Interviewer: Which surface of this Periweissella transcriptional repressor does the minibinder cover?

The target is: MTTQNNEILNEALDFLRQEGLRITQQRTVILKYLIEKRNHPTAEMIFTDIKSECDGMSLATVYNTLELFVKNKLVIEIAAPDEKQHFDYFAHPHYHVICTNCGKIEDVFDYSFTAIETDAAKKTGYQISHSLMEVYGLCPDCQKLLNQAAPLH

The starting binder is: NITDDAYRFYHQIKGKYRARKQRAFSMLAYIKRNGANEKLLKRWRIYLRRYLKIAKIYEAALKYFEEYRKTKSKKIYEILKELYEEAQRVR

Computed backbone of the complex, before any changes:
């Protein structure tokens, strides 16, 4: 746990308050987990890892809380190879590269959306709030598997 | 608990649906951009078939889950359980 993560948590909680949402212990624990772990967890993983930290935590509460965070753009939902819902905290600019064959997800950090957001604002006149990006292709292993020509016979 | 299980049933069906939809459509886009071969087309047909099967189950699960959230009906819980079990059998 770091001072930086505590600052990120407090800023996220302040944002939710500004949106008129009540801050509960359950919501705080789930949000803290997402900020600290950064491991694209499922709701089941979150529930298992935090249920001892917060009385009355249920899987339904975890899902309802994640839904709230997604609606408020704090968290994004990612499809993954295990065919489960995975979630990622959206505070840092990054994007995901996803293999269309095996579903592997890789994070690409230190990417700025400024250029595409500036272009969008110029062309449309919108005030831009944020960008989400998912890039799809074949990972190197799946390229070797699927792009090879049929064996000679 | 029954409520947690209903959420688990629905969200696992939703996860299968989203993943299979993404695979089928992304593989088609990859083929259009990079060209087809027999391995890619065979893989895409498998993904498309799996997606179409789960899509029917998900459409039902979505409607019943929204009603479950309003009512907490045991009858709807059993329907969600059956849909979940059907989704597990669809390969």
């Amino acid at each position: 746990m770091t001072t930086q993560n505590n600052e990120i948590l407090n800023e996220a909680l302040d944002f939710l308050r500004q949106e008129g949402l009540r801050i509960t212990q359950q919501r705080t624990v789930i949000l803290k987990y997402l900020i600290e772990k950064r491991n694209h967890p499922t709701a089941e993983m979150i529930f298992t890892d935090i249920k001892s930290e917060c009385d009355g935590m249920s899987l339904a509460t975890v899902y309802n809380t994640l839904e709230l965070f997604v609606k408020n753009k704090l968290v994004i939902e990612i499809a993954a190879p295990d065919e489960k819902q995975h979630f990622d905290y959206f505070a840092h600019p990054h994007y995901h590269v996803i293999c269309t064959n095996c579903g592997k997800i890789e994070d690409v950090f230190d990417y700025s959306f400024t250029a595409i957001e500036t272009d969008a604002a110029k062309k449309t006149g919108y005030q831009i709030s944020h960008s989400l990006m998912e890039v799809y292709g074949l990972c190197p292993d799946c390229q070797k598997l699927l792009n090879q020509a049929a064996p000679l016979h | 608990n029954i409520t947690d299980d209903a959420y688990r049933f629905y969200h696992q069906i939703k996860g299968k649906y989203r993943a299979r939809k993404q695979r089928a459509f992304s593989m088609l886009a990859y083929i259009k951009r990079n060209g087809a071969n027999e391995k890619l087309l065979k893989r895409w047909r498998i993904y498309l078939r799996r997606y179409l099967k789960i899509a029917k189950i998900y459409e039902a699960a979505l409607k019943y889950f929204e009603e479950y959230r309003k009512t907490k009906s045991k009858k709807i819980y059993e329907i969600l359980k059956e849909l979940y079990e059907e989704a597990q059998r669809v390969r």

Designer: A patchwork of helices, strands and loops, dotted with glutamates and met mainly by the binder's first helix. All structures and binding changes here are computed by a model, not measured.

Interviewer: What do the binder swaps H11N and R20T do?

Designer: His11 hydrogen-bonds to target Gln85, and Arg20 forms a salt bridge with target Glu83. Predicted binding is weaker. Both shorter replacements lose those links, and either loss could be responsible.

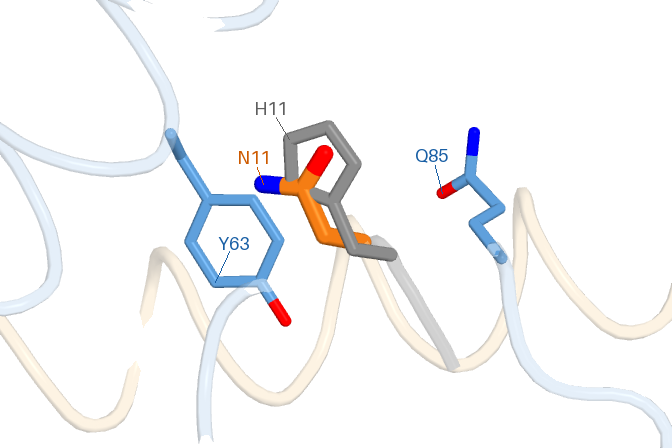
H11N beside target Tyr63 and Gln85, with the old side chain gray, the new orange and target residues blue. Throughout, dashed lines are the polar contacts of just the one model drawn; the description keeps to bonds found in a majority of the models.

Interviewer: And R18M, Y47N and L48K?

Designer: Arg18 pairs with target Glu77, Tyr47 hydrogen-bonds to target Asn101, and Leu48 has no lasting contact. This mutant is expected to be a far weaker binder. It cannot be placed reliably, so the cause is unclear.

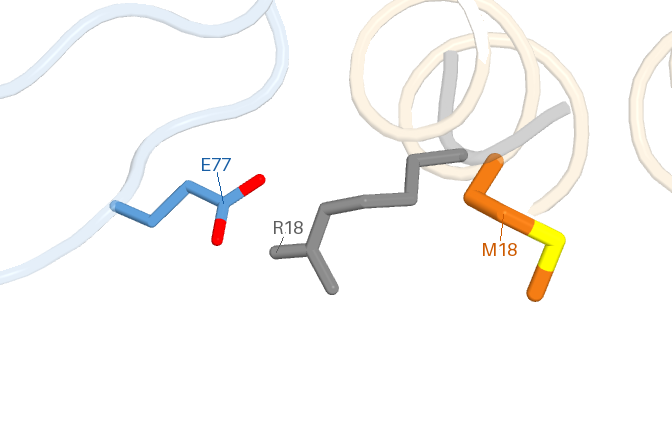
R18M overlaid on the earlier pose, near target Glu77.

Interviewer: What about D4Y, R8M and Y30H?

Designer: Asp4 hydrogen-bonds to the backbone of target Leu59 and Ala60, Arg8 pairs with target Glu44, and Tyr30 meets target Leu138 and Asn147. The combination is predicted to be severely damaging. No dependable arrangement emerges, perhaps because polar anchors are gone.

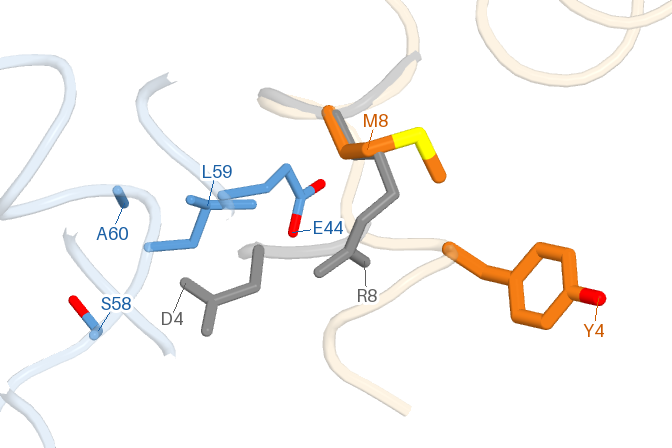
D4Y and R8M overlaid on the earlier pose, near target Glu44, Ser58, Leu59 and Ala60.

Interviewer: How does R18M fare with L62K?

Designer: Arg18 has its salt bridge to target Glu77, while Leu62, in the second helix, has no steady partner. Predicted binding is stronger, making this the running best. Met18 rests against Glu77, and binder Lys14 takes over the salt bridge, which may compensate for the lost arginine. Neither swap can be credited alone.

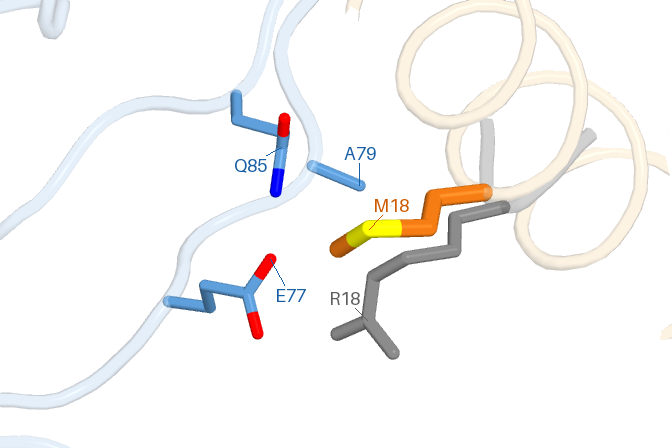
R18M among target Glu77, Ala79 and Gln85.

Interviewer: From there, what about Y7A and R8E?

Designer: Tyr7 lies against target Ala60 and Tyr63 and hydrogen-bonds to Asn64; Arg8 pairs with target Glu44. Predicted binding is much weaker. The placement is uncertain, but alanine removes a broad ring, and glutamate probably repels Glu44.

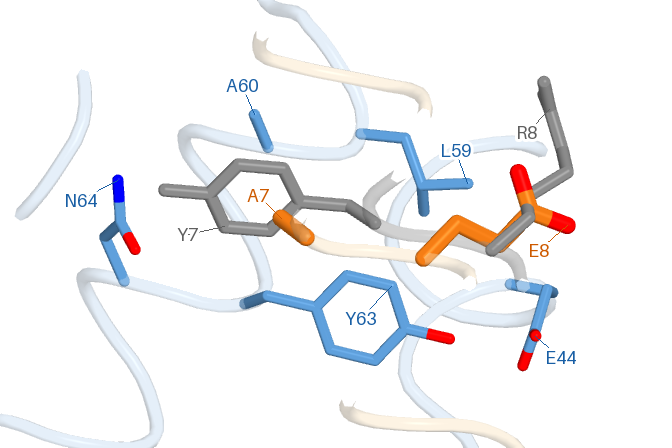
Y7A and R8E with target Glu44, Leu59, Ala60, Tyr63 and Asn64.

Interviewer: And M18N with Y30F?

Designer: Met18 touches target Glu77, and Tyr30 touches target Gly137 and Leu138. The pair is predicted to be damaging. Phe30 stays against Leu138, while Asn18 hydrogen-bonds to target Gln85 and binder His11 loses that bond, suggesting competition for one partner.

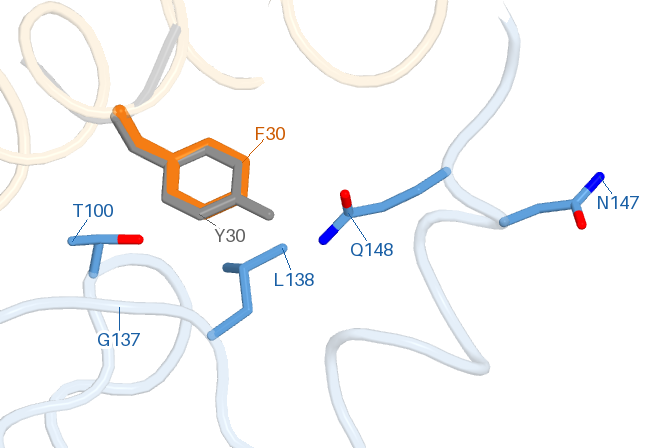
Y30F near target Gly137, Leu138 and Gln148.

Interviewer: What happens with M27Q and R50Y?

Designer: Met27 touches target Asn101, and Arg50 has no steady contact in the running best. The swaps are predicted to be tolerated, with binding about unchanged, and are not kept. The binder shifts, and its Tyr30 reaches target His153, perhaps offsetting contacts lost at target Glu83 and Thr100.

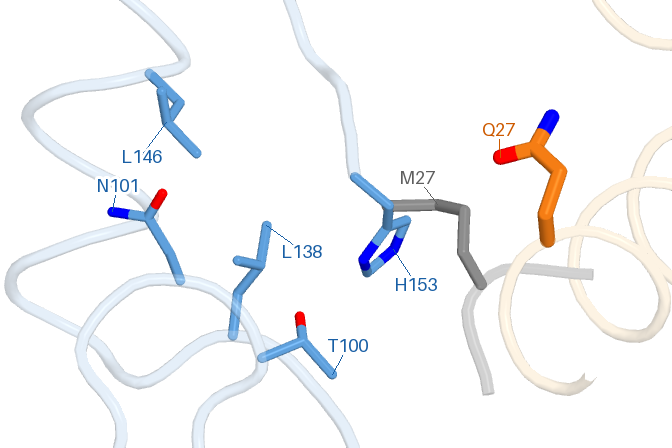
M27Q near target Thr100, Asn101 and His153.

Interviewer: How about H11W and K16H?

Designer: His11 meets target Tyr63 and Gln85; Lys16 holds target Glu83 through both backbone and charge. The mutant is expected to be a weaker binder. Trp11 reaches target Glu67 but loses the Gln85 hydrogen bond, and His16 keeps the backbone bond without the salt bridge. Extra bulk apparently cannot replace those links.

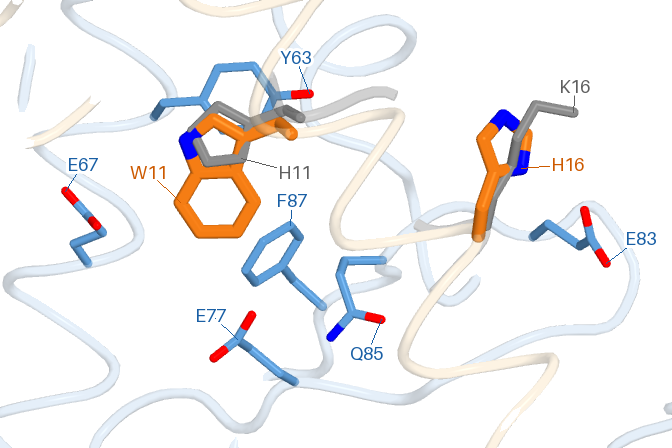
H11W and K16H with target Tyr63, Glu67, Glu83 and Gln85.

Interviewer: And D4I, Q12Y and M27I?

Designer: Asp4 bonds to the target backbone, Gln12 grazes target Glu44 and Glu83, and Met27 touches target Asn101. Predicted binding is far weaker. No trustworthy pose appears; isoleucine's inability to make aspartate's hydrogen bonds is one plausible cause.

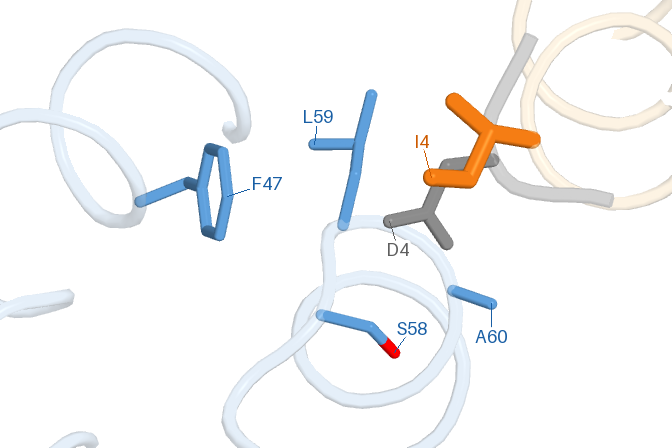
D4I near target Phe47, Ser58, Leu59 and Ala60.

Interviewer: What do M27L and W44Y do?

Designer: Met27 lies against target Asn101, while Trp44, in the second helix, lacks a regular partner. These swaps are predicted to be advantageous and join the running best. Neither new residue consistently touches the target, so contacts don't explain the gain.

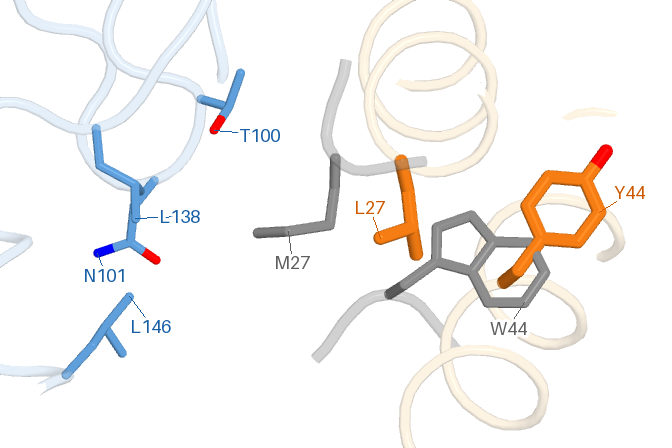
M27L and W44Y with target Thr100, Asn101, Leu138 and Leu146.

Interviewer: What about H11N, Q12Y and S26T?

Designer: His11 bonds to target Gln85, Gln12 skims target Glu44 and Glu83, and Ser26 touches target Thr100. A much weaker binder is expected. Asn11 bonds to Gln85 only through backbone, the pose moves, and binder Lys16 loses its Glu83 salt bridge, possibly a cost of that movement.

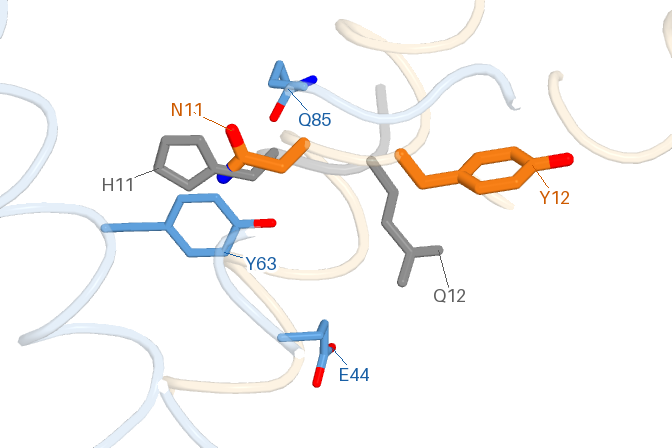
H11N and Q12Y near target Glu44, Tyr63 and Gln85.

Interviewer: And H11Y with Q22N?

Designer: His11 sits against target Tyr63 and Gln85, and Gln22 against target Tyr136. Predicted binding is weaker. Asn22 keeps its contact, but Tyr11 hydrogen-bonds to target Glu67 instead of Gln85, perhaps a poor exchange.

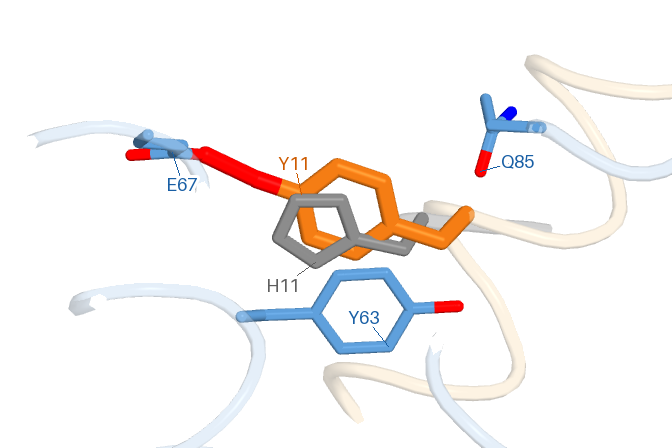
H11Y beside target Tyr63, Glu67 and Gln85.

Interviewer: How do H11R, N37T and K72G fare?

Designer: His11 has those same partners, while loop residues Asn37 and Lys72 have no steady ones. This set is predicted to be very damaging. Arg11 bonds to target Gln85 and pairs with target Glu77, but the binder shifts and its Lys16 loses the backbone bond to target Glu83. Reaching Gln85 seems insufficient without the surrounding fit.

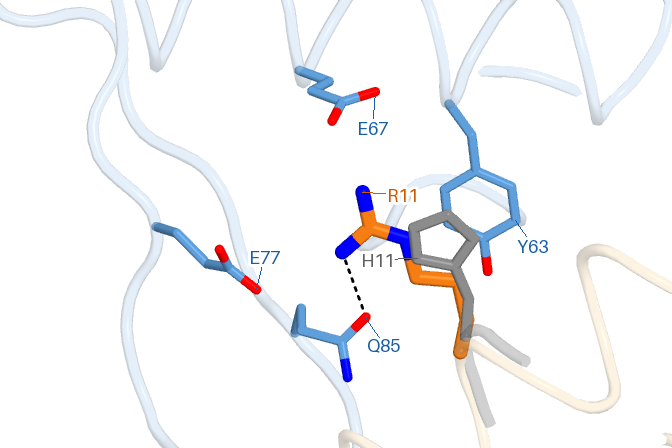
H11R among target Tyr63, Glu67, Glu77 and Gln85.

Interviewer: What about Y17W, A24V and K74R?

Designer: Tyr17 and Ala24, in the first helix, and Lys74, in the third, make no persistent target contact. The mutant is expected to be a stronger binder and becomes the running best. The pose shifts, yet the replacements gain no lasting contacts, so the effect may be indirect.

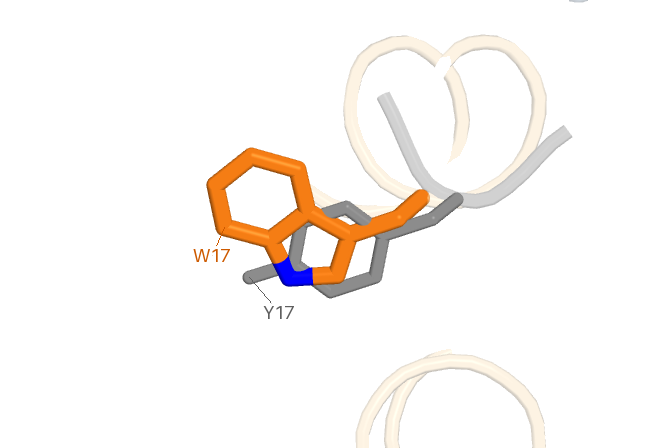
Y17W, with no target residue close enough to draw.

Interviewer: And D4H with Y7Q?

Designer: Asp4 holds the backbone of target Leu59 and Ala60, and Tyr7 covers target Ala60, Tyr63 and Asn64. Predicted binding is far weaker. The binder finds no convincing position, plausibly because the carboxylate and its neighboring ring disappear together.

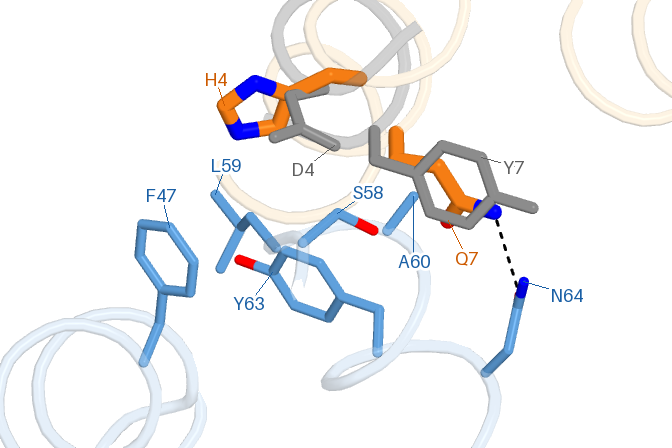
D4H and Y7Q near target Leu59, Ala60, Tyr63 and Asn64.

Interviewer: Which design is best overall?

Designer: The one carrying R18M, L62K, M27L, W44Y, Y17W, A24V and K74R. Its predicted binding is far stronger than the starting design's, and its interface is modelled with confidence.

Its sequence is: NITDDAYRFYHQIKGKWMARKQRVFSLLAYIKRNGANEKLLKRYRIYLRRYLKIAKIYEAAKKYFEEYRKTKSRKIYEILKELYEEAQRVR

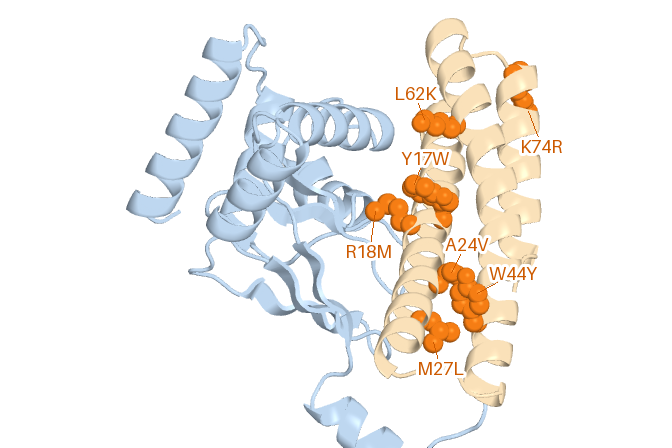
The final complex, with the target pale blue, the binder pale orange and changed side chains as orange spheres.

Interviewer: What does this target want from a binder?

Designer: The predictions favor a first helix with a short hydrogen-bond acceptor, Asp4, at the backbone of target Leu59 and Ala60; a polar aromatic, Tyr7, at target Tyr63 and Asn64; and a compact polar ring, His11, at target Gln85. They also favor positive charges facing the target's glutamates: Arg8 for Glu44, Lys14 for Glu77, Lys16, Arg20 and Arg23 for Glu83, and the second helix's Arg69 for Glu67. Flexible, nonpolar Met18 fits against target Glu77 and Ala79, and Gln22 against target Tyr136.

They disfavor replacing binder Asp4, Tyr7, Arg8 or His11, even for new contacts, though each of those replacements comes with other swaps, leaving its individual cost uncertain.